# An antibody against a bacterial polyhydroxyalkanoic acid synthase

A glutamate projects from a helix of our target, a bacterial polyhydroxyalkanoic acid synthase, and a loop of the starting antibody Fv curls around it. What should the antibody offer this residue and its neighbours? Every structure and outcome we discuss is a computed prediction, with nothing measured at the bench.

The target sequence: MPAPTPLETIEREVWTTPEEFRHGLELAFPGRVAEHDGVLRVDGGEVAMEIELRSMTPRTIALLNLPRLKVSIRMTAGTLEQRAAMLTRMDLAMHRGGG

The starting design: VH: EVQLVESGGGLVKPGGSLKLSCAASGFTLDHYFMSWVRQSPEKRLEWVATISRLGSMKYYPDSVKGRFTISRDNAKNTLYLQMSSLRSDDTAIYYCTRVDPDDYPLDYWGQGTILTVSS VL: DIVVTQSPKFMSTSAGDRVSITCKARQDLDSSHNWYQQKPGQSPKLLIYRTSNRYTGVPDRFTGSGSGTDFTLTISSVQSEDVADYFCQQGFIFLYTFGAGTKLELK

Computed backbone of the complex, before any changes:
Amino acid sequence: MPAPTPLETIEREVWTTPEEFRHGLELAFPGRVAEHDGVLRVDGGEVAMEIELRSMTPRTIALLNLPRLKVSIRMTAGTLEQRAAMLTRMDLAMHRGGG
Amino acid sequence: EVQLVESGGGLVKPGGSLKLSCAASGFTLDHYFMSWVRQSPEKRLEWVATISRLGSMKYYPDSVKGRFTISRDNAKNTLYLQMSSLRSDDTAIYYCTRVDPDDYPLDYWGQGTILTVSS
Amino acid sequence: DIVVTQSPKFMSTSAGDRVSITCKARQDLDSSHNWYQQKPGQSPKLLIYRTSNRYTGVPDRFTGSGSGTDFTLTISSVQSEDVADYFCQQGFIFLYTFGAGTKLELK
């Protein structure tokens, strides 16, 4: 019997620092963000995700030197609909700098 | 009600320094990027600085880079602009502005504070 | 340098007229375009964001349009309270470049 909802890994690039990302995540999910061994865990109740951040070489765009993060998201609970809603809530709280 | 109230403007001689303040109310400052925009006597608008929510990212145009420093004290809900090596062409009204996270427009502007740089 | 050219510099019109203000970017940065209104003695206020979206409380007679390098603010029926300076602004991330402004007066 196949698993009803497989674990899904989502990769994003955002133009921010790790501390700014963590702050934006806390704004999106107040009181629901914990960090352990460099992994951010977000508890949305019936939905949950784990996030790893990796700093990348800054990018120069139009004379700006922009910090870059590779954001690896692993959805650990929830239906596909709940997961999509959680990601949307996160994206709205972050500046939409990278897609 | 969102309000932004700038203060600290005045008359300064060339080469001088001045620090502007912006008191924010009606919203939590650390939820927003903030910017300073100035308006010359000829009514030209020029962006002069942007700061991220926690202050870890700060951006300036070449015209003020190295002379101006944007900062924030989120506990006091207050934004600052430290200006040094002032020139006559820095004479302007300085506006505190809020950056909306949805595509970065400047959605609220304070009343402005006047800086005059003159001998 | 990011440069935007705004025209006209001055516009004198009659109440009820349809007017347009244009803003031309020197480079297509695939960026949004915003419009600000500054009434006499006041600070600028956001009018249009992301090219065509009216900010909260902005009357529907204000319409933003455009793409590429050419952007337009249209006032479909000018009212006396629309007497103001208008500024376009090209945004690219945290870089803000403003047009020189358009002064709208009534005859």

Numbering runs sequentially along each chain, without an antibody numbering scheme. Our glutamate is target Glu20, held by heavy-chain CDR-H2 and sharing its helix with Glu19, His23, Gly24 and Leu27. Light-chain CDR-L3 faces hydrophobic target strands bearing Ile61, Leu64 and Leu66, while heavy-chain CDR-H3 meets the target loop at His95. Each design is built from the best so far, the current lead, and judged against it.

## CDR-H2 and the loops around it

What happens if we lengthen a polar side chain in CDR-H2 with heavy-chain p.Ser52Gln? The design scores far below the current lead. The serine packs against target Glu20 and hydrogen-bonds to it, whereas the glutamine variant cannot be placed reliably on the target. Glutamine can donate hydrogen bonds too, so a reasonable inference is that the loop lacks room for it.

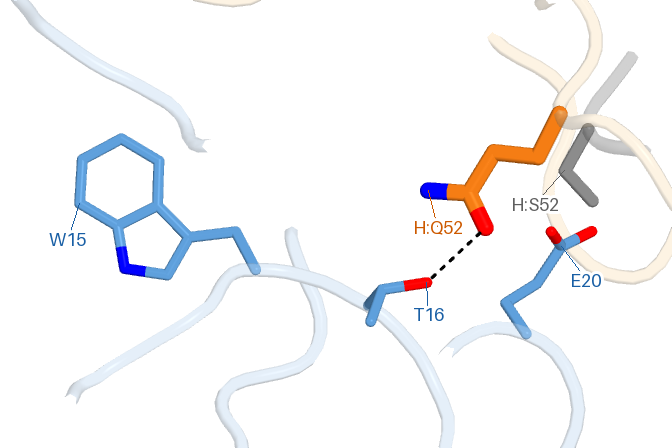
Heavy-chain p.Ser52Gln, with the old side chain in gray, the new one in orange, and target Trp15, Thr16 and Glu20 in blue. In every panel, a dashed line is a polar contact in that particular model; only those that persist from model to model count as bonds in the text.

How about heavy-chain p.Pro101Asp together with light-chain p.Phe94His/p.Leu95Trp? This combination is predicted to impair binding. Heavy-chain Asp101 rests on target His95 as the proline does. Light-chain residue 94 trades a faint touch on target Leu64 for one on Leu66, and light-chain Trp95 reaches Ala62 as well as Leu64. Even a like-charge encounter between light-chain Arg50 and target Arg96 disappears, so the contacts leave the decline unexplained.

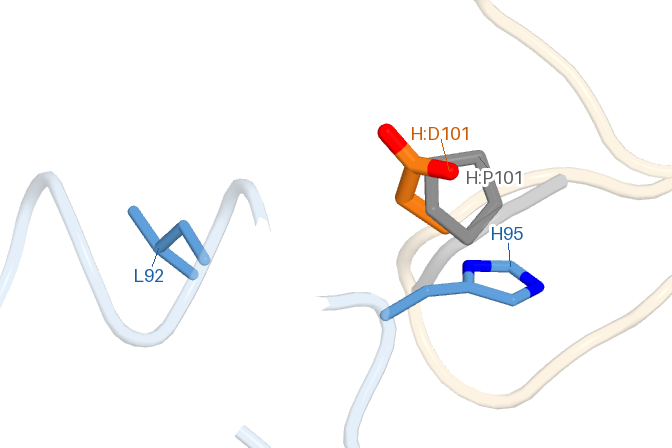
Heavy-chain p.Pro101Asp beside target Leu92 and His95.

Now take heavy-chain p.Leu54Val/p.Ser56Thr with light-chain p.Ile93Leu/p.Phe94Asn: what would you expect? It underperforms badly in silico. Heavy-chain Val54 preserves the leucine's contacts, but Thr56 loses the backbone hydrogen bond to target Glu20. Light-chain residue 93 leaves target Trp15 and Leu64, although Asn94 beside it settles on Leu64. Some heavy-chain packing on target Leu27 and His95 also goes, suggesting a broad loosening that we cannot assign to one substitution.

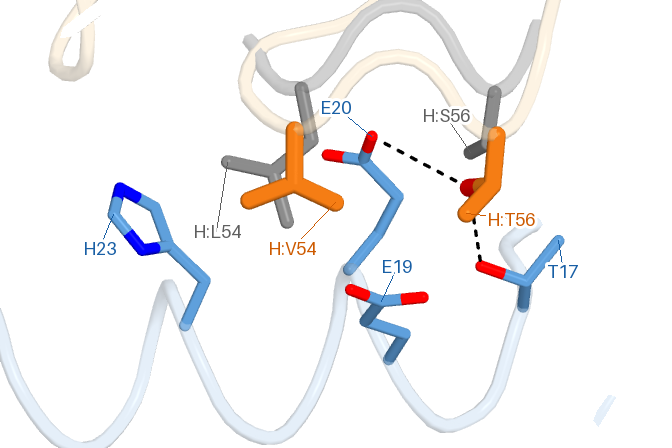
Heavy-chain p.Leu54Val/p.Ser56Thr with target Thr17, Glu19, Glu20 and His23.

Where does heavy-chain p.Ser52Ala/p.Leu54Ile/p.Tyr104Trp land? It scores far below the current lead. Ala52 has no hydroxyl to offer target Glu20, and the backbones of heavy-chain Gly55 and Ser56 lose their bonds to that glutamate as well. Ile54 retains the old contacts, while Trp104 shifts from target His95 to Arg96. An enclosed carboxylate needs donors to replace water, making the thinner network a plausible cause.

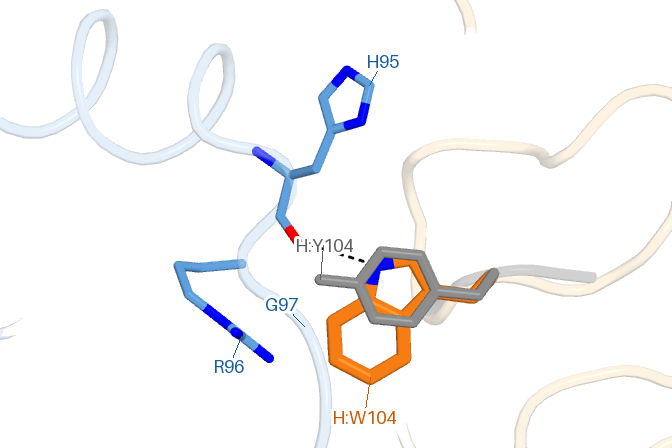
Heavy-chain p.Tyr104Trp near target His95, Arg96 and Gly97.

## The Glu20 helix and the hydrophobic strands

What do we get from heavy-chain p.Asp30Ser/p.Leu54Ile plus light-chain p.Phe92Tyr? Binding is predicted to be strongly impaired. In CDR-H1, Ser30 keeps the backbone hydrogen bond to target His23 but stops packing against it. Heavy-chain Ile54 still lies along the helix, and light-chain Tyr92 still meets target Ile61. Such modest contact changes do not account for so large a drop.

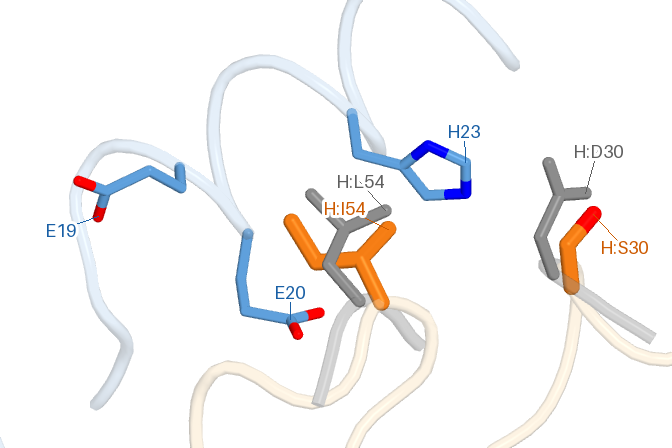
Heavy-chain p.Asp30Ser/p.Leu54Ile alongside target Glu19, Glu20 and His23.

And heavy-chain p.Leu54Thr/p.Gly55Lys/p.Tyr104Glu with light-chain p.Leu95Val? The design underperforms in silico. Target Glu20 gains a hydrogen bond from heavy-chain Thr54 and a salt bridge with Arg53, but loses its hydrogen bonds from positions 55 and 56 of the same loop. Heavy-chain Glu104 and Phe33 come away from target His95, while light-chain Val95 stays on Leu64. The new polar contacts apparently fail to repay these losses.

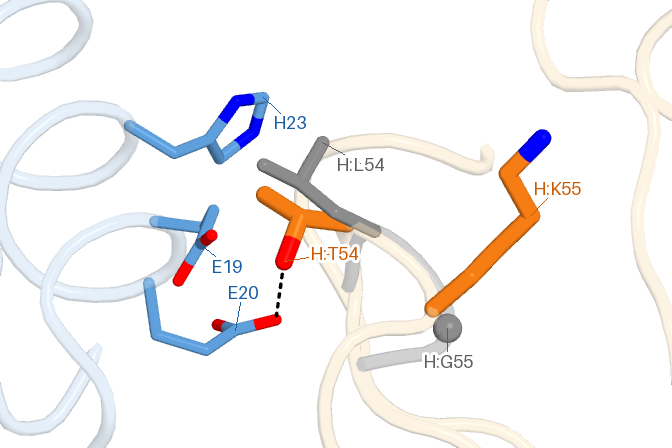
Heavy-chain p.Leu54Thr/p.Gly55Lys with target Glu19, Glu20 and His23.

Does the kind of ring matter in light-chain p.Phe92His? It does, as the histidine design scores below the current lead. Both rings lie against target Ile61. Histidine is smaller and more polar, so it probably makes a poorer partner for that aliphatic side chain.

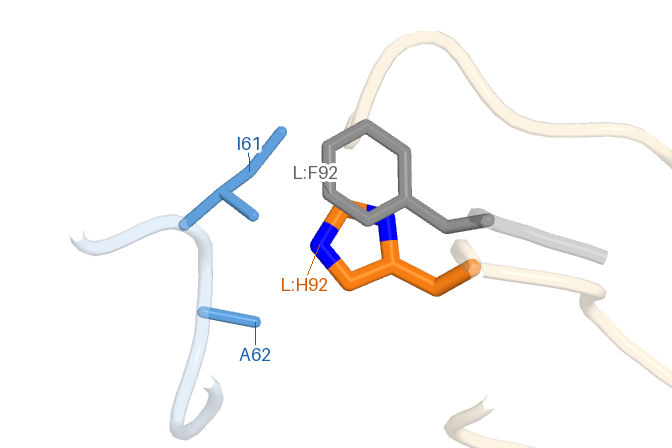
Light-chain p.Phe92His next to target Ile61 and Ala62.

What follows from heavy-chain p.Phe33His/p.Ser56Gly/p.Tyr59Leu and light-chain p.Leu95Gly? They are predicted to impair binding severely, and no dependable complex emerges. In the current lead, heavy-chain Phe33 meets target His95, heavy-chain Ser56 bonds to Thr17 and Glu20, and heavy-chain Tyr59 and light-chain Leu95 cover the strands. Trimming all of them may weaken every part of the site at once.

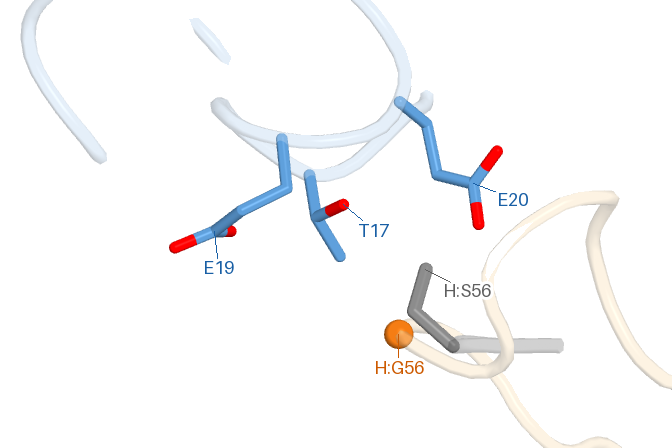
Heavy-chain p.Ser56Gly with target Thr17, Glu19 and Glu20.

## The helix face around His23

Still working from the starting design, how does heavy-chain p.Arg53Trp/p.Ser56Lys/p.Pro101Asn/p.Asp103Tyr fare? It outperforms that design in silico and becomes the current lead, with all four substitutions carried forward. Trp53 gives up the arginine's hydrogen bond to the backbone of target Ala93, but spreads over Glu20 and Gly24 as well as His23 and Leu27. Glycine leaves a hollow on a helix surface, which a flat indole may fill well. Lys56 loses the serine's side-chain hydrogen bonds while keeping its backbone bond to Glu20.

In CDR-H3, Asn101 only grazes the target, and Tyr103 takes up packing on target His95 as heavy-chain Phe33 leaves it. Light-chain Arg50 also no longer sits close to target Arg96. Any of these changes could contribute to the gain.

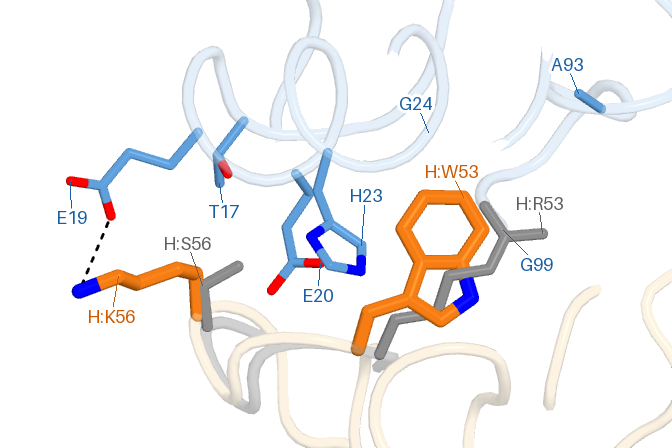
Heavy-chain p.Arg53Trp/p.Ser56Lys among target Thr17, Glu19, Glu20, His23, Gly24 and Ala93.

What does heavy-chain p.Asp30Ser do by itself? It scores about level with the current lead and is not kept. Again the backbone bond to target His23 survives and the packing goes, so that packing seems dispensable. This points toward heavy-chain Ile54 or light-chain Tyr92 as the trouble in the earlier combination, though the background has changed.

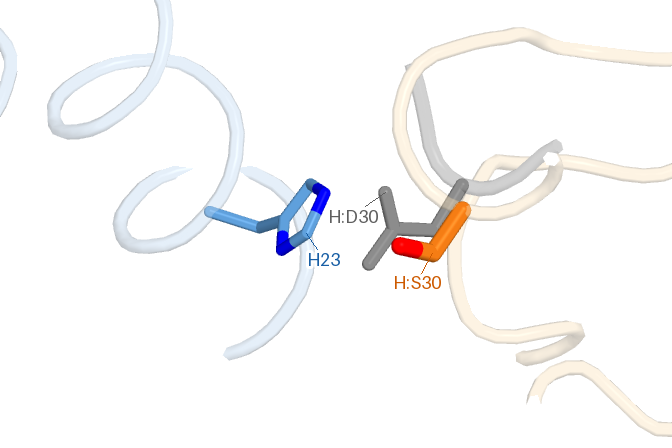
Heavy-chain p.Asp30Ser beside target His23.

## CDR-L3, CDR-H3 and their neighbours

Suppose we give a CDR-L3 glycine a side chain with light-chain p.Gly91Ile: what then? The substitution is predicted to improve binding, and it joins the current lead. Neither residue makes lasting contact with the target, but nearby light-chain Phe94 now packs against target Leu66. Isoleucine allows less backbone freedom than glycine and may brace the loop in a useful shape.

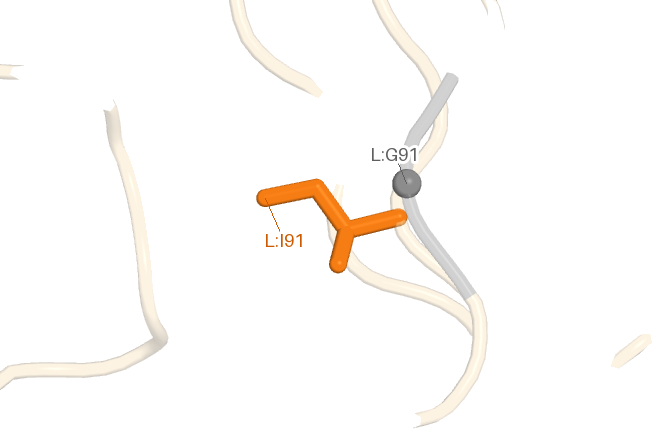
Light-chain p.Gly91Ile, with no target residue near enough to draw.

How would you rank heavy-chain p.Tyr104Ser with light-chain p.Leu29Glu/p.Ser32Tyr? Predicted binding is essentially unchanged, and the current lead stays. At this stage heavy-chain Tyr104 leans on target His95 and hydrogen-bonds to the backbone of His95 and Arg96, while the serine bonds to the backbone of target Gly98 instead. Neither CDR-L1 position engages the target steadily, before or after. The tyrosine looks replaceable here, unless opposing effects cancel.

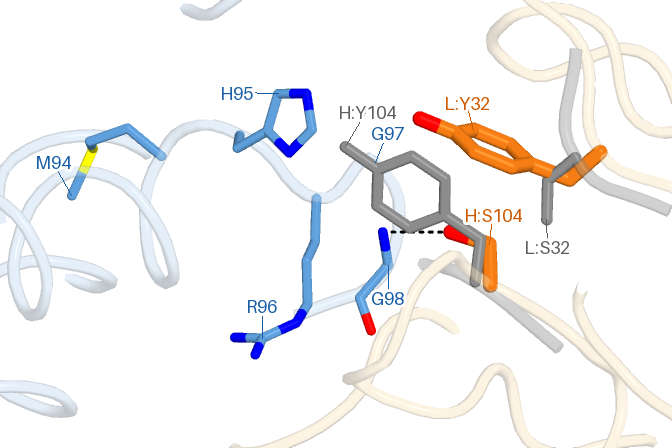
Heavy-chain p.Tyr104Ser and light-chain p.Ser32Tyr with the target stretch from Met94 to Gly98.

What if we remodel the tip of CDR-H2 with heavy-chain p.Trp53Tyr/p.Leu54Asn/p.Gly55Tyr? The result scores far below the current lead, with no trustworthy placement on the target. Each replaced residue bonds to target Glu20 through its backbone, and Trp53 and Leu54 also cover the helix. Backbone bonds depend on loop shape, so losing the glycine along with hydrophobic surface could undo the whole arrangement.

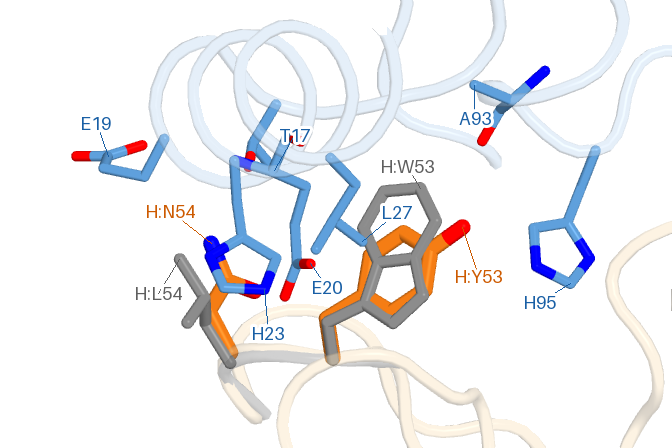
Heavy-chain p.Trp53Tyr/p.Leu54Asn laid onto the earlier design's pose, with target residues including Glu20, His23, Leu27 and His95.

Can the site tell two isomers apart in light-chain p.Ile93Leu? Hardly, since the design performs about the same in silico, and we keep isoleucine. Leucine holds on to target Trp15, Ile61 and Leu64, losing only Leu66. This substitution also belongs to an earlier combination that scores very poorly, a reminder that a group's outcome need not describe each member.

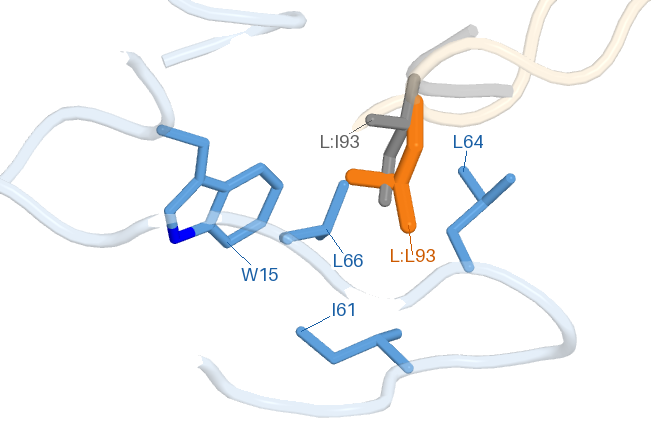
Light-chain p.Ile93Leu amid target Trp15, Ile61, Leu64 and Leu66.

What comes of the smaller side chains in heavy-chain p.Lys58Thr/p.Val99Ser/p.Asp102Gly? This design scores above the current lead and replaces it. None of the new residues contacts the target steadily, and of the old ones only Val99 brushes His95. Yet heavy-chain Asn101 now hydrogen-bonds to the backbone of target Leu92 and Ala93, and heavy-chain Tyr103 recovers packing on His95 that has lapsed along the way. In exchange, heavy-chain Met57 leaves target Glu20 and heavy-chain Tyr104 loses its bond to Arg96. Perhaps CDR-H3 settles more easily, though no substitution is tested alone.

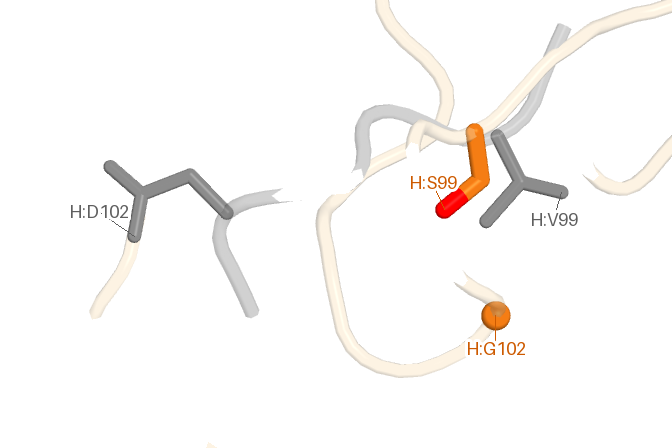
Heavy-chain p.Val99Ser/p.Asp102Gly, with the old binder laid onto the new pose and no target residue near enough to draw.

## The assembled interface

That design is the best overall, scoring far above the start. It carries heavy-chain p.Arg53Trp/p.Ser56Lys/p.Lys58Thr/p.Val99Ser/p.Pro101Asn/p.Asp102Gly/p.Asp103Tyr and light-chain p.Gly91Ile, and its interface is predicted with confidence.

The final sequence: VH: EVQLVESGGGLVKPGGSLKLSCAASGFTLDHYFMSWVRQSPEKRLEWVATISWLGKMTYYPDSVKGRFTISRDNAKNTLYLQMSSLRSDDTAIYYCTRSDNGYYPLDYWGQGTILTVSS VL: DIVVTQSPKFMSTSAGDRVSITCKARQDLDSSHNWYQQKPGQSPKLLIYRTSNRYTGVPDRFTGSGSGTDFTLTISSVQSEDVADYFCQQIFIFLYTFGAGTKLELK

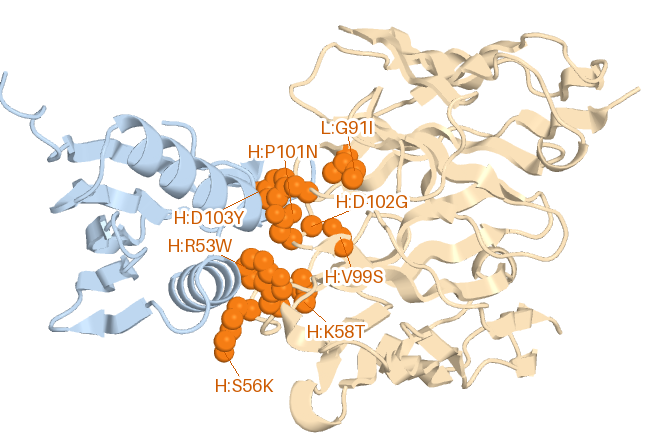
The whole final complex, with the target pale blue, the binder pale orange and the side chains that differ from the start as orange spheres.

So what does this target want? Around target Glu20, the predictions favor a cradle formed by the small hydroxyl side chain of heavy-chain Ser52 and the backbone of positions 53 to 56. In the best design, heavy-chain Trp53 and Leu54 cover the helix, Gly55 completes the turn, and Lys56 forms a salt bridge with target Glu19.

On the strands they favor hydrophobic cover from heavy-chain Tyr59 and light-chain Phe92, Ile93, Phe94 and Leu95, with leucine tolerated at 93 and Ile91 helping indirectly. Near target His95, the preferred CDR-H3 offers an amide at heavy-chain position 101 and an aromatic ring at 103, with small residues nearby.

The predictions argue against glutamine at heavy-chain position 52 and histidine at light-chain position 92. Every design that replaces heavy-chain Leu54 or Gly55, or light-chain Phe94 or Leu95, also underperforms, though always alongside other substitutions. The favored approach is to preserve the glutamate's cradle and the hydrophobic cover while exploring the residues that may position them.